# A nanobody against a Mesorhizobium DUF982 protein

The starting design is a nanobody that lies along a strand of its target, a DUF982 domain-containing protein from Mesorhizobium. All structures and binding outcomes here are computational predictions, not experimental measurements.

Target sequence: MNATTFSSPVFVKDGNCIVREIVSIDGAIDFLEQWPESRRDLIHETALKACYDAHDGYRPVSVVRKAFISFAKRACILEDPTSVVPWIAPSKSGSGTVGV

Starting nanobody: QVQLVESGGGLVQAGGSLRLSCAASGRTFSLKVMGWFRQAQGKEREFVATIELGNGDRYYTNSVKGRFTISRDDATNTVYLQMNSLKPEDTAIYYCAATERPPSEELFNNLDSWYWGQGTQVTVSS

The two are predicted to dock like this:
Amino acid sequence: MNATTFSSPVFVKDGNCIVREIVSIDGAIDFLEQWPESRRDLIHETALKACYDAHDGYRPVSVVRKAFISFAKRACILEDPTSVVPWIAPSKSGSGTVGV
Amino acid sequence: QVQLVESGGGLVQAGGSLRLSCAASGRTFSLKVMGWFRQAQGKEREFVATIELGNGDRYYTNSVKGRFTISRDDATNTVYLQMNSLKPEDTAIYYCAATERPPSEELFNNLDSWYWGQGTQVTVSS
């Protein structure tokens, strides 16, 4: 298989006004390979390695999805797929959301 | 070399839904991105949503994320735009677009890089 689909898509910011929906290992590889070299760190390296390992059949797709999400969180680009709901959507605690 | 035929436009009340379709024909095997732009009266044509044909990744302008969903049917070379929670400001001519270039924010702002359909009118009344 040249592409293996995530169990659910991962949404990321891709530029100033664009949201990108990553649906597969191939899409994750493409995103990680275009990431600026000056901003590549251990989390980026771990995610990209996981993508290549899964592409070669040595790692589960679910592990790749988790690694990509960890990268996106570290890079502060992870998006909520239901962002039509209020961006101050109810959190598990109300104390941190006042003022958004 | 590429022909794009849109359908599915029409009049709908605010909060309603529409589904647009675009069938591509001709030399389609080299296409890398298909999707939708829109042009409201008196405004410039703007990016709405695209799908990258190789990896299936989807791209949305912020104002439609969570409301619009792009999809495709590879067997028929057709892309769809499901538009939910429509607002009067979504009123525009919607154009199917396709390109042989890889997606980027620069590409979405470069109207000369796309093959265009003839457009379909979407009107959202309050």

Numbering is sequential along each chain and follows no antibody scheme. The binder's Arg58, Tyr60 and Asn62 form backbone hydrogen bonds with the target's Glu21, Val19 and Cys17, respectively. Its Phe47, Tyr59, Glu105 and Phe108 gather around the target's Ile18, while Asn55 reaches a helix bearing the target's Asp26, Gly27 and Asp30.

Each round is compared with the reference, the best design so far. Swaps are always in the binder, and the residues they contact belong to the target.

## CDR2 along the strand

What happens with Arg58 to Thr and Phe108 to Met? Arg58, in CDR2, lies against Glu21 and adds a salt bridge to its backbone bond, while Phe108, in CDR3, rests on Ile18. The variant scores far below the reference and cannot be placed reliably on the target. Losing the charge pair, the aromatic ring or both could be responsible.

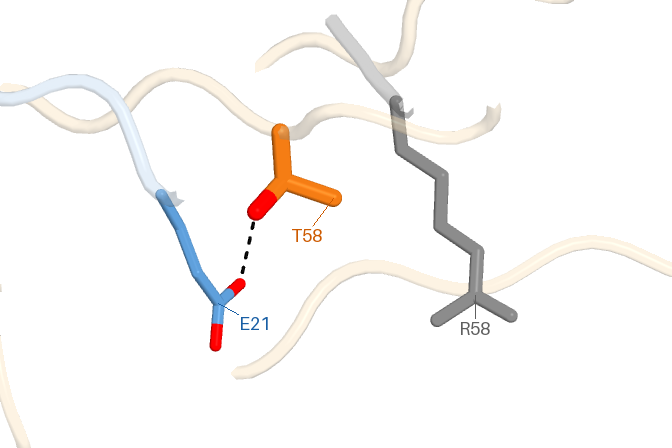
Arg58 to Thr beside Glu21, with the old side chain in gray, the new one in orange and the target's residues in blue. Only one of the repeated predictions is pictured each time, with dashes for its possible hydrogen bonds; only those that persist from model to model count as bonds in the text.

How does the design fare with Asp57 to Glu and Arg58 to Gln? Asp57 forms a salt bridge with Arg20, touches Ile22 and Gly27, and hydrogen-bonds to the backbone of Val23; Arg58 pairs with Glu21. Predicted affinity falls sharply, and the binding position becomes uncertain. Glutamate keeps the charge but may be too long for this site, and glutamine cannot form a salt bridge.

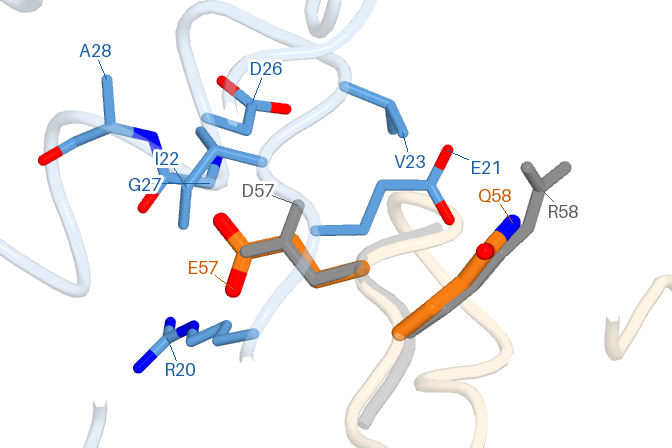
Asp57 to Glu and Arg58 to Gln, overlaid on the earlier design's pose near Arg20, Glu21 and Val23.

What if Asp57 to Glu comes with Arg58 to Ile? The same links to Arg20, Val23 and Glu21 are at stake. The modelled interface deteriorates badly, with no dependable placement. Isoleucine suits strands in general, but offers Glu21 no opposite charge.

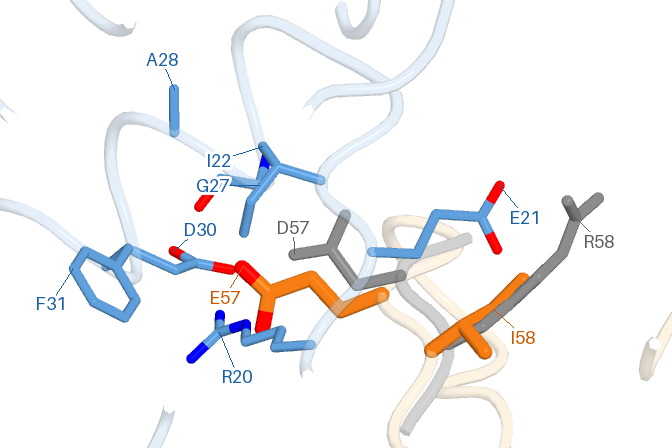
Asp57 to Glu and Arg58 to Ile, overlaid on the earlier design's pose near Arg20, Glu21 and Ile22.

## The margins of the interface

What comes of Glu52 to Asp and Gly56 to Arg, both in CDR2? Glu52 sits near the like charge of Asp30, and Gly56 only grazes Val23. This variant scores above the reference and replaces it. Asp52 has no lasting target contact, and Arg56 still only grazes Val23. The shorter acid may ease repulsion, and arginine may suit the acidic surroundings, but the round cannot separate these effects.

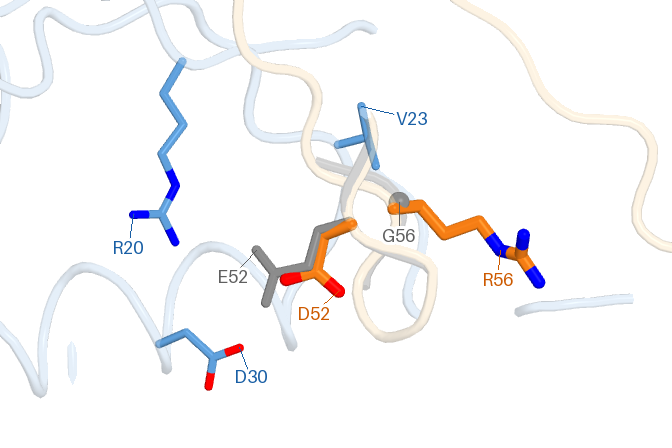
Glu52 to Asp and Gly56 to Arg, with Arg20, Val23 and Asp30.

How does CDR3 respond to Glu105 to Ser and Glu106 to Arg? Glu105 hydrogen-bonds to the backbone of Asn16 and leans on Ile18, whereas Glu106 has no regular partner. Predicted affinity falls, so the reference stands. Ser105 merely brushes Asp14, Gly15 and Ile18, and Arg106 finds no steady contact. The cost could lie in the lost hydrogen bond or in the charge reversal next door.

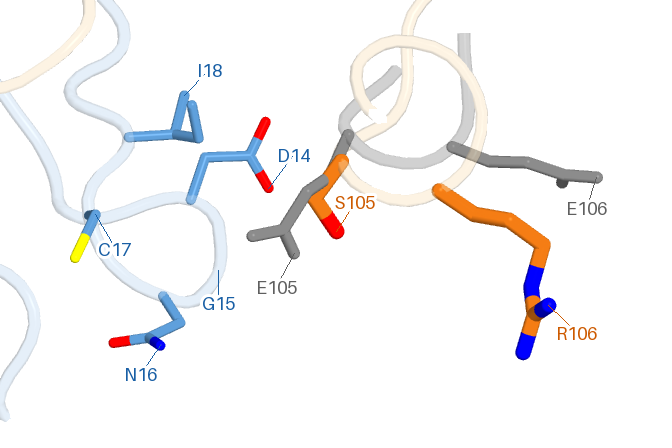
Glu105 to Ser and Glu106 to Arg, near Asp14, Asn16 and Ile18.

## Around Ile18, Arg20 and Glu21

What follows from Arg58 to Ile and Phe108 to Asn? The old residues pair with Glu21 and cover Ile18, respectively. The result scores far below the reference, and its position on the target is unclear. A small polar asparagine is probably a poor cover for Ile18, though the missing salt bridge could also explain the drop.

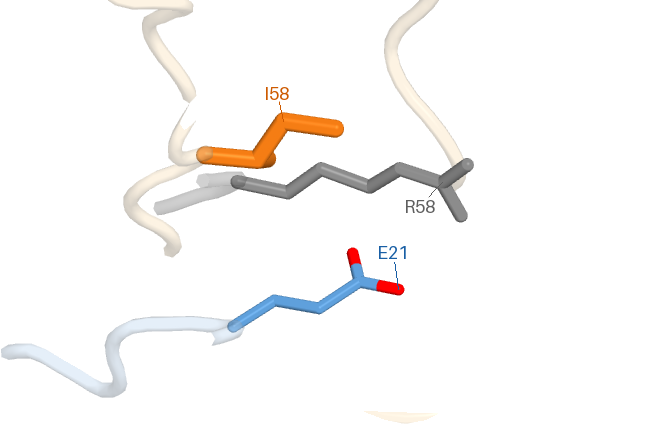
Arg58 to Ile beside Glu21.

What do Asp57 to Pro and Tyr59 to His do? Asp57 engages Arg20, Ile22 and Val23, while Tyr59, also in CDR2, lies across Ile18 and Arg20 and hydrogen-bonds to the latter. The modelled interface deteriorates severely, leaving no trustworthy pose. Proline removes the charge and constrains the backbone, and histidine may be too short to do tyrosine's job.

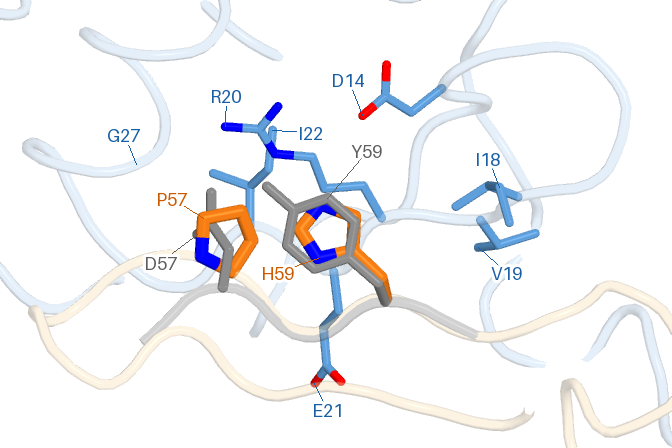
Asp57 to Pro and Tyr59 to His, overlaid on the earlier design's pose near Ile18, Arg20 and Ile22.

And Asp57 to Glu with Tyr59 to Leu? Both original side chains hold Arg20, by a salt bridge and a hydrogen bond. Predicted affinity falls steeply, and the model cannot settle on a placement. Leucine has no hydroxyl to offer, and the longer acid may fit poorly.

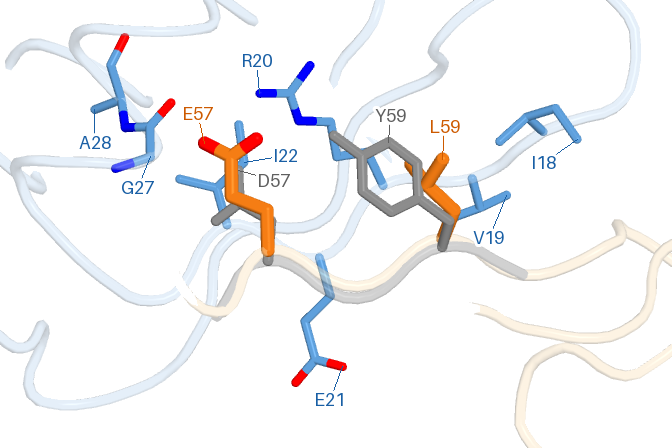
Asp57 to Glu and Tyr59 to Leu, overlaid on the earlier design's pose near Ile18, Arg20 and Ile22.

Where do Arg56 to Lys and Tyr59 to Thr lead? Arg56 skims Val23, and Tyr59 spans Ile18 and Arg20. The pair scores far below the reference, again without a reliable pose. Since lysine preserves the charge at a marginal position, the likelier cause is threonine, which lacks the ring's reach.

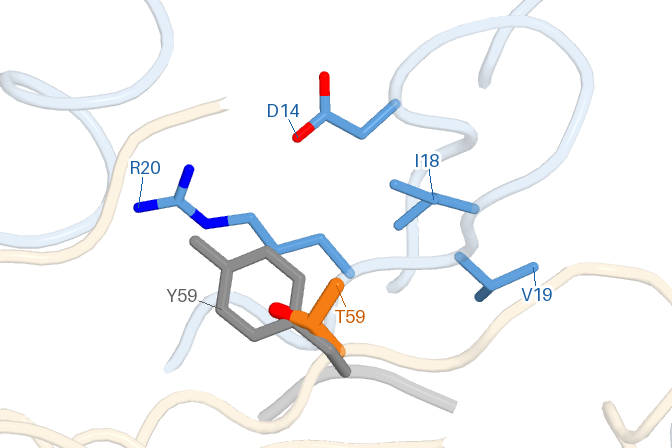
Tyr59 to Thr near Ile18, Val19 and Arg20.

## The helix and the surrounding loops

What is the effect of Asn55 to Leu and Glu105 to Ser? Asn55, in CDR2, touches Asp26 and Gly27 and hydrogen-bonds to Asp30 and, through a backbone group, to Ser24. Glu105 contacts Asn16 and Ile18. The modelled interface improves, and this design becomes the reference. Leu55 gives up the hydrogen bonds and nestles against Asp26, Gly27 and Asp30, while Ser105 just brushes Ile18. Glycine leaves an opening on a helix surface that leucine plausibly fills. The serine has now appeared in both a gain and a loss, so its own effect is unresolved.

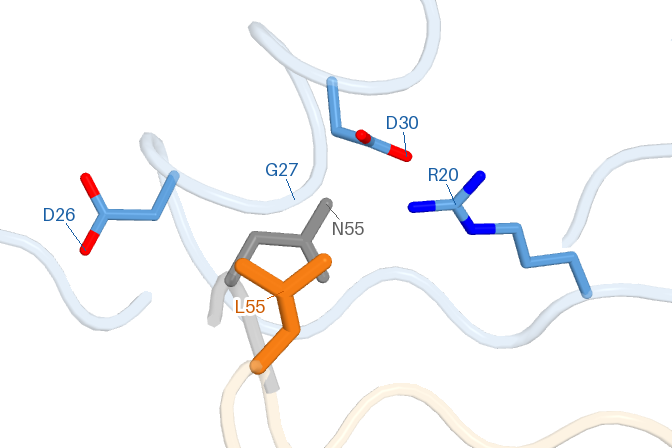
Asn55 to Leu beside Asp26, Gly27 and Asp30.

What about Leu55 to Phe and Ser105 to Asp? Leu55 sits over Asp26, Gly27 and Asp30, and Ser105 is at the fringe of Ile18. Predicted affinity falls a long way. Phe55 keeps Asp26 and Asp30 but loses Gly27, and Asp105 lands near the like charge of Asp14. A poorly fitting ring and electrostatic repulsion may both contribute.

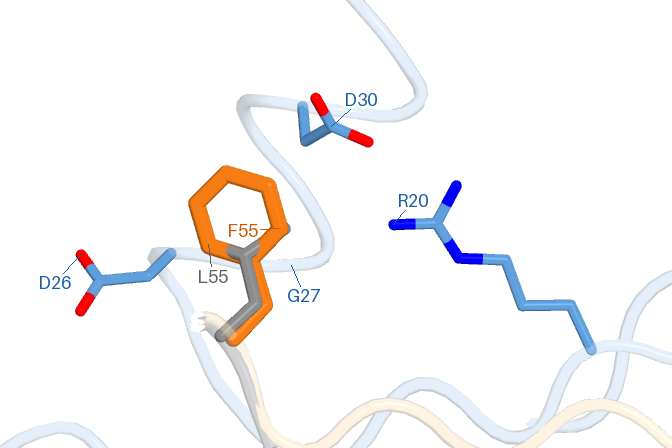
Leu55 to Phe beside Asp26, Gly27 and Asp30.

What changes with Val33 to Ala in CDR1 and Asn109 to Lys in CDR3? Neither old residue touches the target consistently. Predicted affinity rises, and both swaps pass into the reference. The new residues make no steady contact either, so contacts do not explain the gain; an effect on loop shape or overall charge is possible.

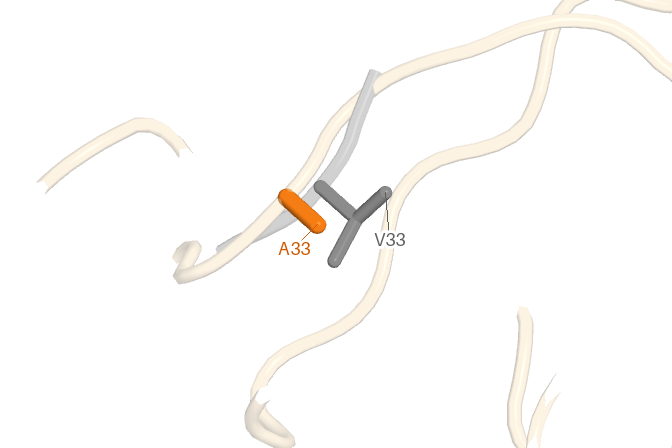
Val33 to Ala, with no target residue close enough to be drawn.

What happens on restoring two original residues, with Ala33 to Val and Leu55 to Asn? Ala33 stays clear of the target, and Leu55 rests on the helix. The variant scores far below the reference. Val33 remains out of contact, while Asn55 touches Asp26 and Gly27 and regains its hydrogen bond to Asp30. Elsewhere, the binder's Lys65 picks up Val84, and its Asp57 loses touch with Glu21. Leucine's fit may be worth more than that hydrogen bond, but position 33 could share the responsibility.

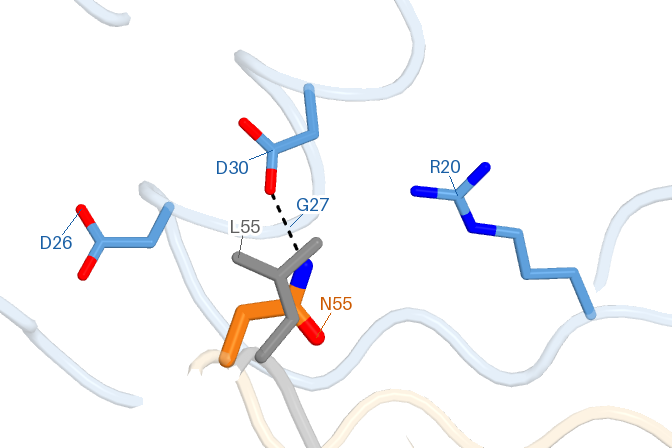
Leu55 to Asn beside Asp26, Gly27 and Asp30.

## Across helix and strand

How do Leu55 to Ser and Tyr59 to Met compare? Leu55 covers the helix patch, and Tyr59 touches Ile18 and bonds to Arg20. The modelled interface deteriorates greatly. Ser55 reaches only Asp26, and Met59 still touches Ile18 and Arg20 but makes no hydrogen bond. The binder's Asp52 also comes near Asp30. Thinner packing, the lost bond and renewed repulsion are all plausible costs.

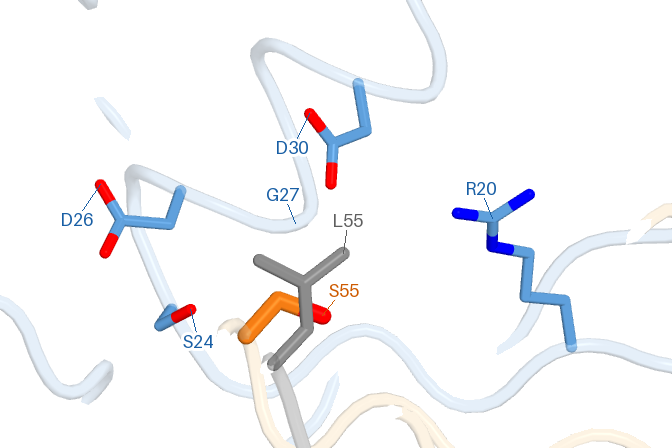
Leu55 to Ser near Ser24, Asp26, Gly27 and Asp30.

What results from Leu55 to Tyr and Arg58 to Tyr? The leucine lies over Gly27 and its flanking aspartates, and the arginine pairs with Glu21. Predicted affinity falls heavily, and no convincing pose emerges. A ring may be too bulky at 55, and tyrosine at 58 supplies no positive charge.

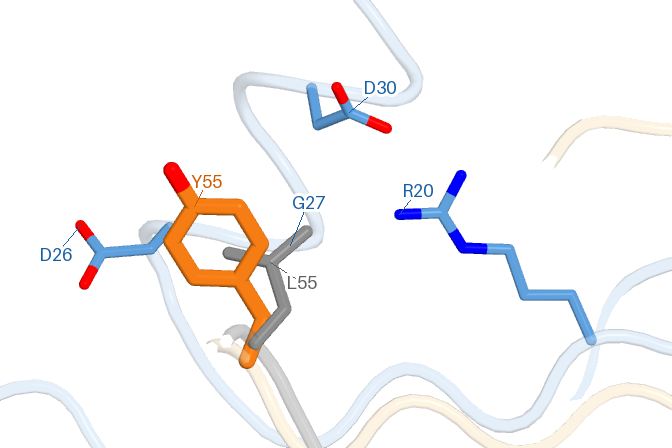
Leu55 to Tyr, overlaid on the earlier design's pose near Asp26, Gly27 and Asp30.

How does Arg58 to Ile fare alongside Ser105 to Gly? Arg58 holds Glu21 through backbone and side chain, while Ser105 lightly touches Asp14, Gly15 and Ile18. This design scores far below the reference. Ile58 keeps the backbone bond and still lies against Glu21, but the salt bridge is gone, and Gly105 has no steady contact. The charge pair therefore seems important, although glycine could also loosen CDR3.

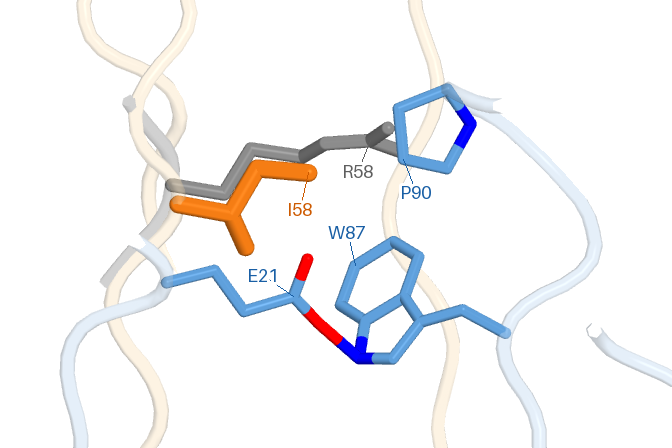
Arg58 to Ile with Glu21, Trp87 and Pro90.

## What the target asks of a binder

The best design overall carries Val33 to Ala, Glu52 to Asp, Asn55 to Leu, Gly56 to Arg, Glu105 to Ser and Asn109 to Lys. It scores far above the start, and its interface is predicted with confidence.

Final nanobody: QVQLVESGGGLVQAGGSLRLSCAASGRTFSLKAMGWFRQAQGKEREFVATIDLGLRDRYYTNSVKGRFTISRDDATNTVYLQMNSLKPEDTAIYYCAATERPPSSELFKNLDSWYWGQGTQVTVSS

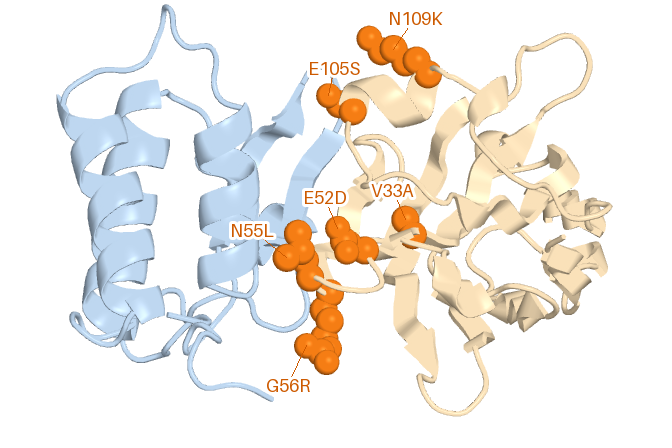
The whole final complex, with the target in pale blue, the binder in pale orange and the side chains that differ from the start as orange spheres.

Because swaps come in pairs, preferences at single positions are inferences. The predictions favor keeping the binder's Asp57, Arg58 and Tyr59: a short acid for the target's Arg20, a positive side chain for its Glu21, and a hydrogen-bonding ring across its Ile18 and Arg20. Every variant that alters this trio scores far below its reference. The binder's Phe47 and Phe108 add hydrophobic cover for Ile18. Its framework residues Tyr60 and Asn62 retain backbone bonds to the target's Val19 and Cys17, and Lys65 a salt bridge to Glu79, though no round tests the framework.

Against the target's helix, the predictions favor a medium-sized aliphatic side chain, leucine, at binder position 55 over Gly27. They argue against aromatic rings or small polar residues there, and against bringing acidic side chains close to the target's Asp14 or Asp30.